The target is a helix-hairpin-helix domain-containing protein from Actinomycetota, possibly a single domain of it.

Target sequence: MAKQSPAKIKKLRGEAMRAAAARKTERAKSASTINEVDLDAYSDVDGVWRELGLAAPVRRALIDDGYYKLSDLRKVSLDAIKELHGMGPNAIRILTSAMKKADLSFRK

Starting binder sequence: SEEIKKEFIEVLKLFKELILAEEDSEKLKEILEKIIKLAKKGKDFDEIYEKLAEVEPYIEKMKDKKARKIADALYYDIFELFNMFEEANN

Backbone model:
């Protein structure tokens, strides 16, 4: 593998930081998710979601709203879940399948 | 739709260059190249999702704390663009 020059690496990091900052600003205008993340804190409580195969953004969105297990989702409608950050078609299919298998229902 | 796909691929390429410069892994390179290839075809979104999830451990084990936070932020942007891309293709 060819190594990048120090100047190119610094430029790439600068570009990445500006791109991330621009998107964080857009999220802050329309959403509640925080980017000052203690990445290790989520791993203490997201085991159920990780076992289902949910990606980290989805797991964090669920944890941030207070949902730690499938039975917690009885407190929220599927429509409201669909509005969470990171909640795309794949995550919805995983959650709805898991709820059905557990004989649980979202709030009406 | 083509604009979202282009942006998804561009951010993926930037992420790939950043993370491989920090952690030289041939397996990670193959994962990211596969995601980009699938994205260009505009299909197999379930496979893209699975491959994106496979990237997470490489971010988690990054030793440079500042670089890890940058990679995590880009990963969120990539995932958000992925969701928009998949929805635009339905």
């Amino acid at each position: 593998m060819a190594k990048q020059s120090p100047a190119k690496i610094k430029k790439l990091r600068g570009e990445a930081m500006r791109a991330a900052a621009a998107r964080k600003t857009e999220r802050a205008k329309s959403a509640s998710t925080i980017n000052e993340v203690d990445l290790d804190a989520y791993s203490d409580v997201d085991g159920v979601w990780r076992e289902l195969g949910l990606a980290a953004p989805v797991r964090r969105a669920l944890i941030d709203d207070g949902y730690y297990k499938l039975s917690d989702l009885r407190k929220v409608s599927l429509d409201a879940i669909k509005e969470l950050h990171g909640m795309g078609p794949n995550a919805i299919r995983i959650l709805t399948s898991a709820m059905k298998k557990a004989d649980l229902s979202f709030r009406k | 739709s083509e604009e979202i796909k282009k942006e998804f691929i561009e951010v993926l390429k930037l992420f790939k260059e950043l993370i491989l410069a920090e952690e030289d892994s041939e397996k990670l390179k193959e994962i990211l190249e596969k995601i980009i290839k699938l994205a260009k075809k505009g299909k197999d979104f379930d496979e893209i999702y699975e491959k994106l999830a496979e990237v997470e451990p490489y971010i988690e084990k990054m030793k440079d704390k500042k670089a890890r936070k940058i990679a995590d932020a880009l990963y969120y942007d990539i995932f958000e663009l992925f969701n928009m891309f998949e929805e635009a293709n339905n």

All structures and outcomes here are computed predictions, and none has been tested by experiment.

## Variant 1: D72N

In the binder's helix 4, D72 lies against the target's L39 and forms a salt bridge with its R60. What happens when D72N removes the charge?

Prediction: Affinity is much higher, and this variant becomes the running best. N72 gives up the salt bridge but hydrogen-bonds to the backbone of target V37 and L39, while binder E56 and I59 also reach L39. An amide can donate hydrogen bonds that a carboxylate cannot, and it probably sits more comfortably beside a loop carrying the target's acidic E36, D38 and D40.

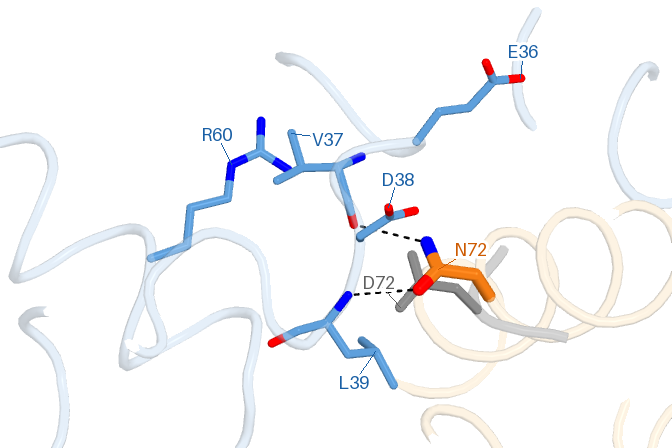
D72N near target V37, L39 and R60, with the old side chain in gray, the new one in orange and target residues in blue. These views use one predicted model apiece and draw its polar contacts as dashes; the text goes by what most predictions agree on, which may be fewer bonds.

## Variant 2: I19M, E50K, A53V, E80Y

Binder E80 rests on target R27, A53 grazes target G53, and I19 and E50 have no lasting contact. How do I19M, E50K, A53V and E80Y fare together?

Prediction: The set strengthens binding, and all four edits are carried forward. Y80 spreads across target R27, I34, P57 and G86, and V53 meets target A55; M19 and K50 make no stable contact. The added packing may explain the gain, though no single edit can be credited.

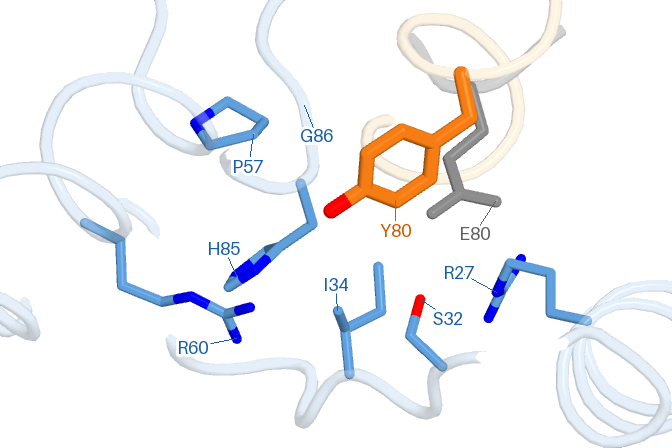
E80Y with target R27, I34, P57 and G86.

## Variant 3: E7R, L18I, A73Q, Y76R

Binder E7 pairs with target R23, L18 touches R13, and A73 brushes A20 and E36. Binder Y76 covers target L39 and P57 and hydrogen-bonds to the V37 backbone. What do E7R, L18I, A73Q and Y76R do?

Prediction: Affinity is far lower than for the running best, so the edits are dropped. R7 pairs with target E26 instead, I18 moves to L12, and Q73 remains marginal. R76 leaves the L39 and P57 surface and lies near target R27 and R60. Lost ring packing and repulsion between positive charges are plausible causes.

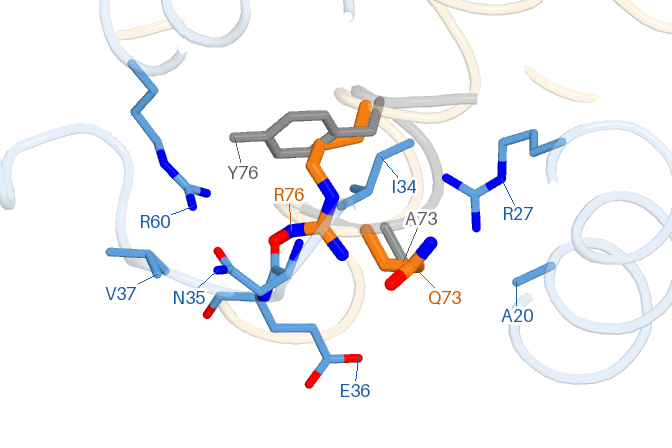
Y76R and A73Q with target A20, R27, E36 and R60.

## Variant 4: E56Q

In binder helix 3, E56 touches target L39 and A56, hydrogen-bonds to the A56 backbone and forms a salt bridge with R59. How does E56Q, neutral but similar in size, compare?

Prediction: It weakens binding greatly, and E56 stays. Q56 keeps the backbone hydrogen bond but loses both the R59 salt bridge and the L39 contact. Since the shape hardly changes, the negative charge probably matters here.

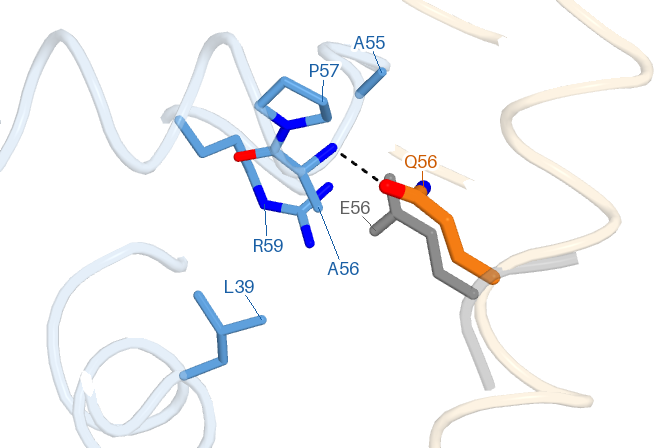
E56Q with target L39, A56 and R59.

## Variant 5: E17Q, E56D, A73S, F82Y

Binder E17 lies on target L12, and E56 engages L39, A56 and R59. Binder A73 only skims target A20 and E36, as F82 does N90. What follows from E17Q, E56D, A73S and F82Y?

Prediction: Binding is expected to be much weaker, and the set is discarded. The binder cannot be placed reliably on the target, so there are no trustworthy contacts to explain the result.

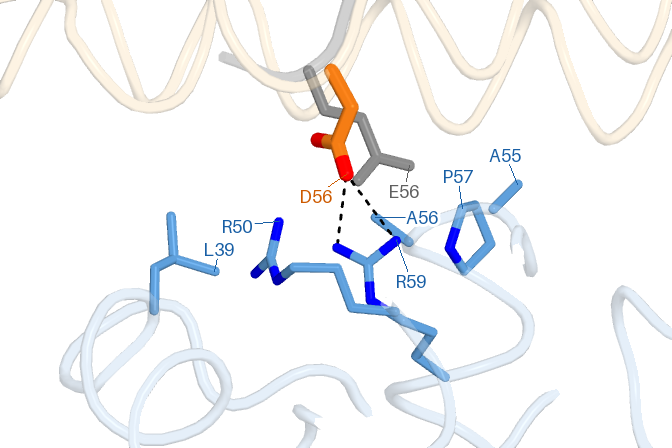
E56D with target L39, R50, A56 and R59.

## Variant 6: A21L, E22L, L74Y, Y80E

Binder A21 touches target Q4, E22 pairs with R13, L74 covers A16 and A20, and Y80 spans R27, I34, P57 and G86. What is the effect of A21L, E22L, L74Y and Y80E?

Prediction: Affinity is about the same, and the running best stands. L21 meets target K8 and L22 meets Q4, while Y74 packs against L12 and A16 and hydrogen-bonds to the L12 backbone. E80 only grazes target H85. Gains and losses may cancel, or the ring at binder position 80 may matter less than its broad footprint suggests.

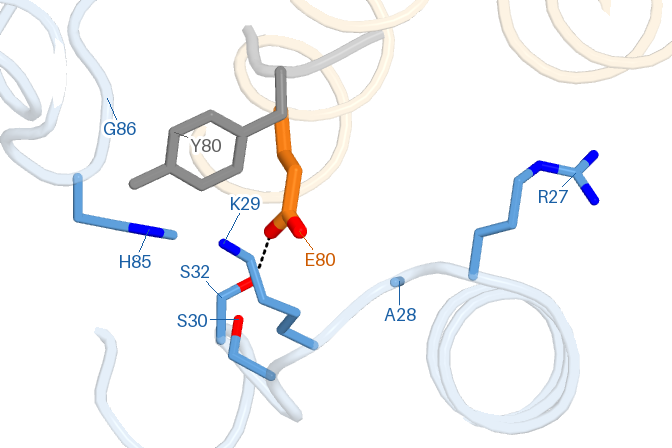
Y80E with target R27, H85 and G86.

## Variant 7: E56D, F82N, E87S

Binder E56 contacts target L39, A56 and R59. Farther along the chain, F82 brushes target N90 and E87 rests on P89. How does the binder respond to E56D, F82N and E87S?

Prediction: Affinity falls sharply, and none of the edits is kept. D56 forms salt bridges with target R50 and R59 but loses the A56 backbone bond and its packing. N82 and S87 make only glancing contact. Charge alone may not suffice at position 56, although the other edits could share the blame.

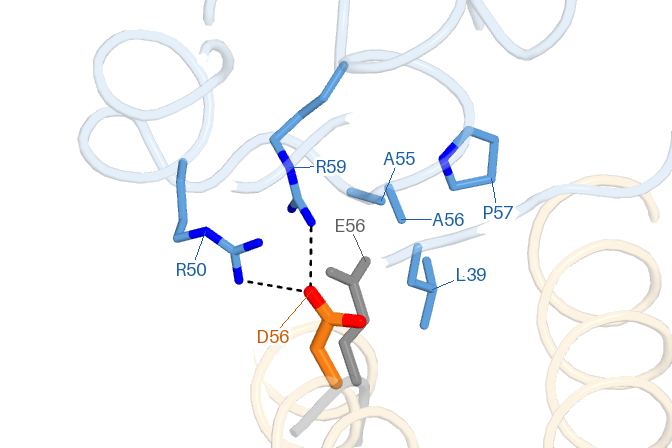
E56D with target R50, A56 and R59.

## Variant 8: V11L, K69R, Y76F, N90Q

Binder V11, K69 and N90 have no persistent target contact. Y76 lies on target L39 and P57 and hydrogen-bonds to the V37 backbone. Where do V11L, K69R, Y76F and N90Q leave the design?

Prediction: Affinity is higher, making this the running best. F76 loses the hydrogen bond but nestles among target V37, L39, A56, P57 and R60. L11 reaches target R23, Q90 meets P89, and R69 skims E36. A nonpolar ring seems to suit this largely hydrophobic patch, though its share of the gain is unknown.

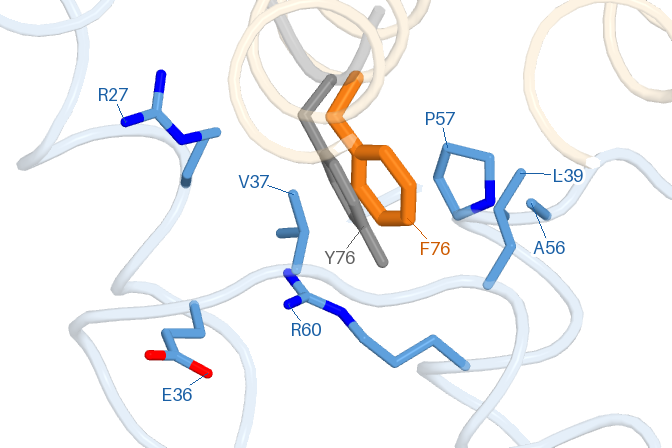
Y76F with target V37, L39, A56, P57 and R60.

## Variant 9: E23I, K27E, D44Y

Binder E23 and D44 sit in loops and K27 in helix 2, all without stable target contact. Do E23I, K27E and D44Y make a difference?

Prediction: They weaken binding and are left behind. The new side chains do not engage the target either. Binder Q90 loses touch with target P89, but the contacts offer no clear explanation.

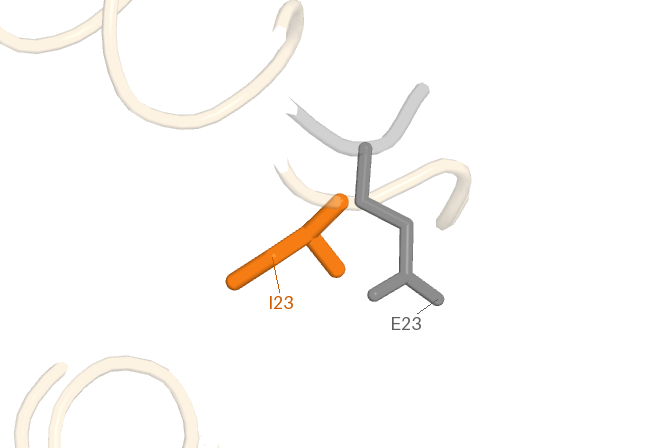
E23I, with no target residue near enough to draw.

## Variant 10: F45L, N72M, L74F, F76I

Binder F45 grazes target N90, N72 lies against V37 and L39, L74 touches A16, and F76 fills the patch around L39 and P57. What comes of F45L, N72M, L74F and F76I?

Prediction: Binding is much weaker than for the running best, which is retained. I76 touches only target P57, M72 only L39, and L45 nothing consistently; F74 stays on A16. Isoleucine probably cannot cover the surface that the ring did, and methionine has no amide for backbone hydrogen bonds. These effects cannot be separated here.

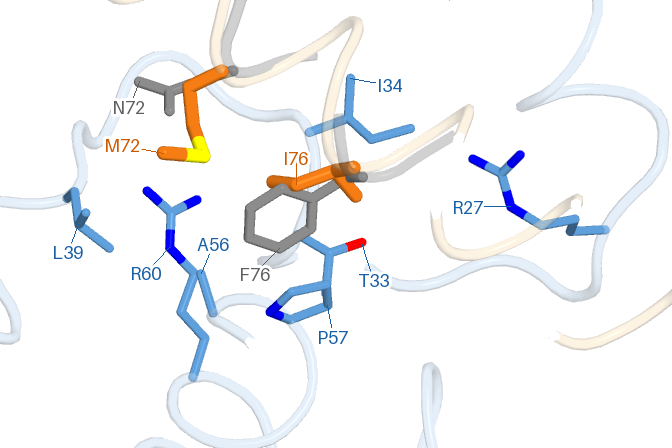
F76I and N72M with target L39, A56, P57 and R60.

## Variant 11: M84K

M84, in binder helix 4, makes no regular contact with the target. What does M84K change?

Prediction: Affinity is lower, so M84 remains. K84 has no stable target contact either, but binder F79 loses its packing against target V58 and G86. The effect may be indirect, perhaps through a change in how helix 4 sits.

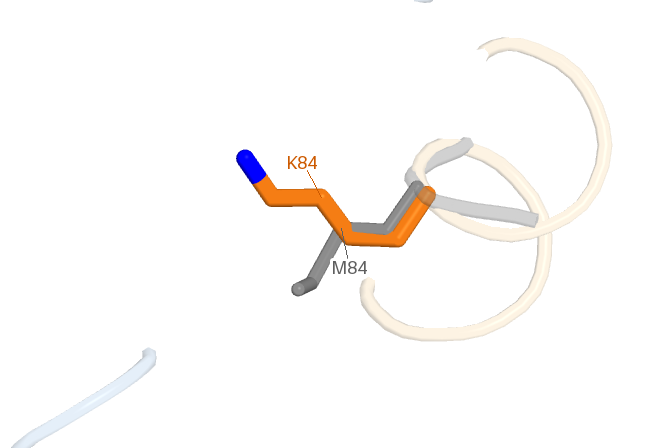
M84K, with no target residue close enough to show.

## Variant 12: E22R, E56D, L74F, F82W

Binder E22 pairs with target R13, E56 holds A56 and R59, L74 touches A16, and F82 skims N90. How do E22R, E56D, L74F and F82W perform?

Prediction: The combination weakens binding substantially and is dropped. The binder shifts on the target, and R22 and F74 lose their contacts. D56 keeps its bonds to target A56 and R59, and W82 hydrogen-bonds to N90. The damage may therefore lie along the target helix bearing R13 and A16, where an arginine replaces a complementary acid.

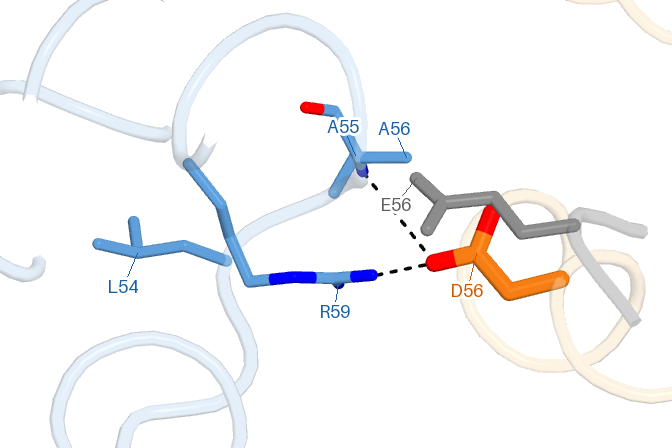
E56D with target A55, A56 and R59.

## Variant 13: I9V

I9, in binder helix 1, has no lasting target contact. What happens when I9V shortens it?

Prediction: Affinity is essentially unchanged, and I9 is kept. V9 also stays clear of the target, so the missing methyl group appears to matter little.

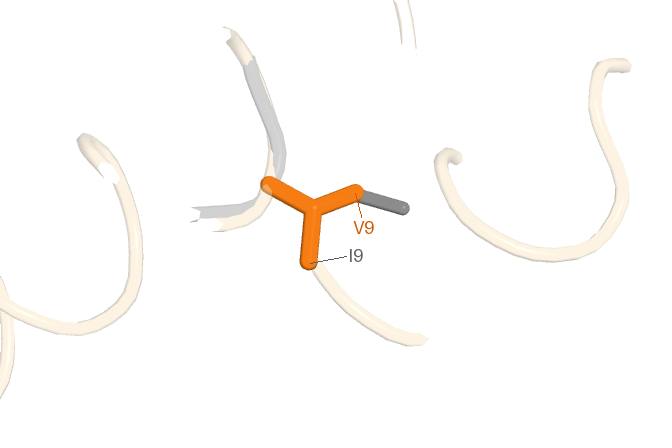
I9V, with no target residue within drawing range.

## Variant 14: G42A, A73K, F82V

Binder G42 lies in a loop without stable target contact, A73 brushes target A20 and R27, and F82 brushes N90. What do G42A, A73K and F82V bring?

Prediction: Together they strengthen binding, and this variant becomes the running best. K73 packs against target A20 and N35, while A42 and V82 make no consistent contact. Binder N72 regains a hydrogen bond to the target's V37 backbone, and D46 forms one to N90. Lysine's reach may help, but it is not tested alone.

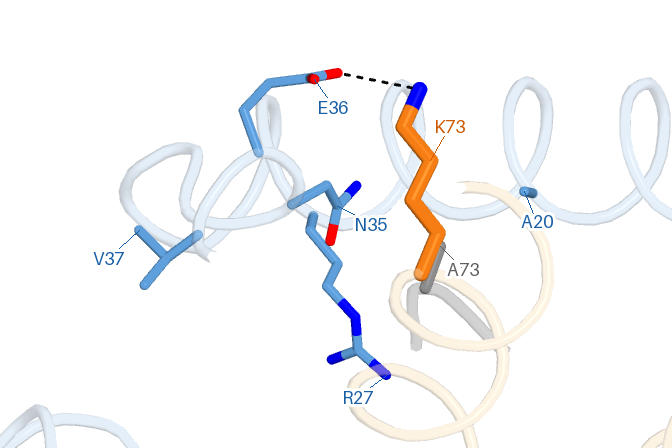
A73K with target A20, N35 and E36.

## Variant 15: E86Q

Near the end of binder helix 4, E86 rests on target P89 and forms a salt bridge with R93. How does the neutral E86Q fare?

Prediction: Affinity is much lower, and E86 stays. Q86 still touches target P89 and gains a hydrogen bond to N90, but the R93 salt bridge is gone. The neutral bond apparently cannot replace the charge pair.

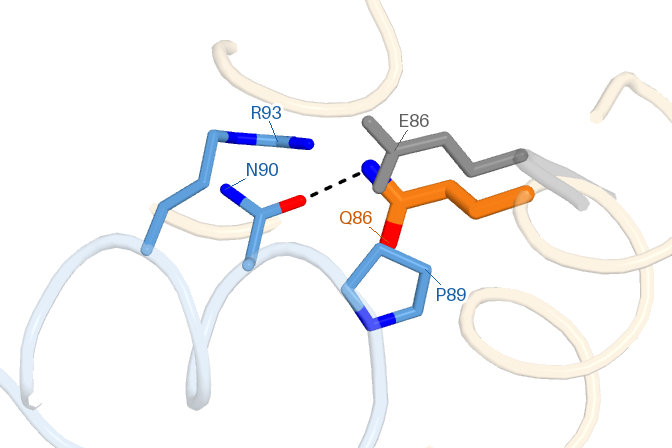
E86Q with target P89, N90 and R93.

## Variant 16: L11E

L11, in binder helix 1, lies against target R23. What does an acid do here, in L11E?

Prediction: There is no appreciable change in affinity, so L11 is retained. E11 keeps the packing and adds a salt bridge to target R23. That arginine already pairs with binder E7, which may leave little to gain from another acid.

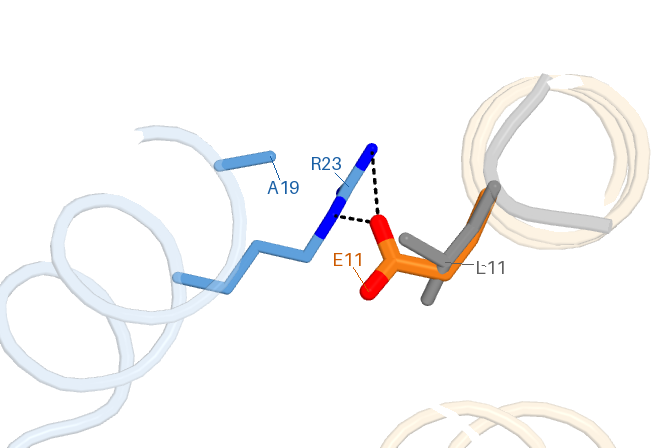
L11E with target A19 and R23.

## Variant 17: L20F, D46Y, E60R

Binder L20 grazes target M1. In helix 3, D46 hydrogen-bonds to target N90 and pairs with R93, while E60 touches L39 and pairs with R50. What results from L20F, D46Y and E60R?

Prediction: The edits weaken binding markedly and are not adopted. F20 has no stable contact, and Y46 packs on target N90, R93 and I94 without the former polar bonds. R60 of the binder finds target D40 but lies close to the positive R50 and R59. Lost charge complementarity is a likely cause.

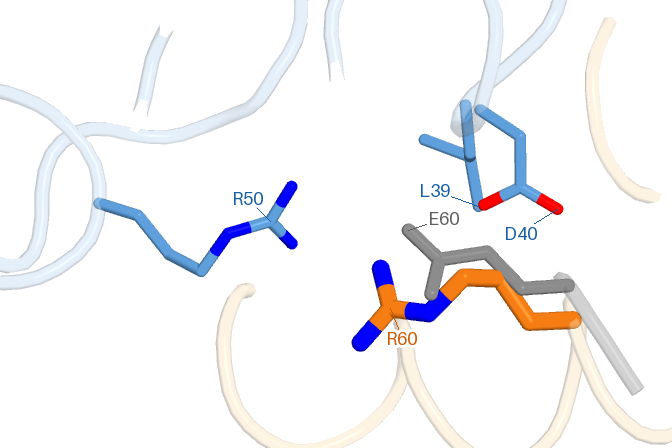
E60R with target L39, D40 and R50.

## Variant 18: E7A, D46K, D77A

Binder E7, D46 and D77 form salt bridges with target R23, R93 and R27, respectively. D46 also hydrogen-bonds to target N90, and D77 touches R23. How do E7A, D46K and D77A compare with the running best?

Prediction: Affinity is far lower, and the set is rejected. The binder shifts, A7 and A77 lose contact, and K46 only skims target N90. Removing acids that face arginines probably accounts for the loss, though their individual contributions are unresolved.

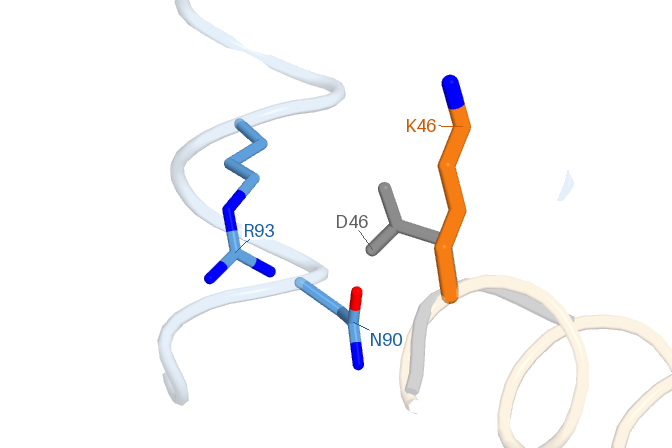
D46K with target N90 and R93.

## The overall best

Variant 14 is the best design, combining the edits of variants 1, 2, 8 and 14. Its predicted affinity is much higher than that of the starting binder, and its interface is modelled with confidence.

Final binder sequence: SEEIKKEFIELLKLFKELMLAEEDSEKLKEILEKIIKLAKKAKDFDEIYKKLVEVEPYIEKMKDKKARRIANKLYFDIFYLVNMFEEANQ

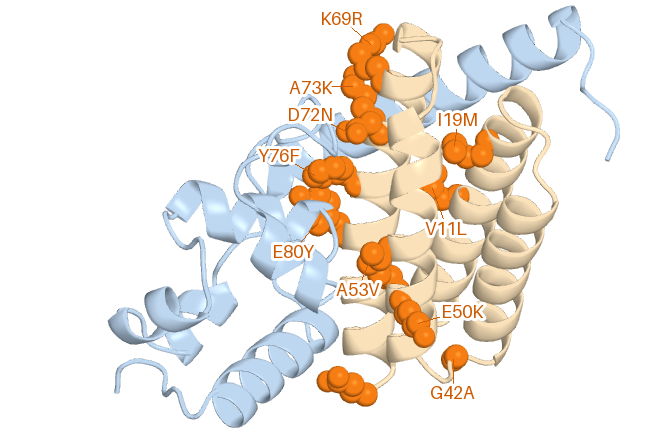
The final complex, with the target in pale blue, the binder in pale orange and side chains that differ from the start as orange spheres.

## What this target wants

The predictions favor acids facing the target's arginines. The clearest cases are binder E56 at target R59 and E86 at R93, where glutamine alone causes a large predicted loss. Binder E7, D46, E60 and D77 follow the same pattern, though they are changed only in groups. An extra salt bridge is no guarantee of improvement, as position 11 shows.

Beside the target's V37 to L39 loop, the predictions favor a neutral amide at binder position 72 that can hydrogen-bond to the backbone, even at the cost of a salt bridge. At position 76 they favor an aromatic ring over target L39 and P57, with phenylalanine in the best design. Binder F79 extends that packing, and L14, I70 and L74 cover the helix around target A16. V53, K73 and Y80 add contacts, but their separate value is unproven.

The changes to avoid are neutralizing E56 or E86, placing positive side chains near the target's arginines, and giving up the ring at position 76. Aspartate at position 56 appears only in variants with much lower predicted affinity, always alongside other edits. Positions without target contact also deserve care, since M84K alone is predicted to weaken binding.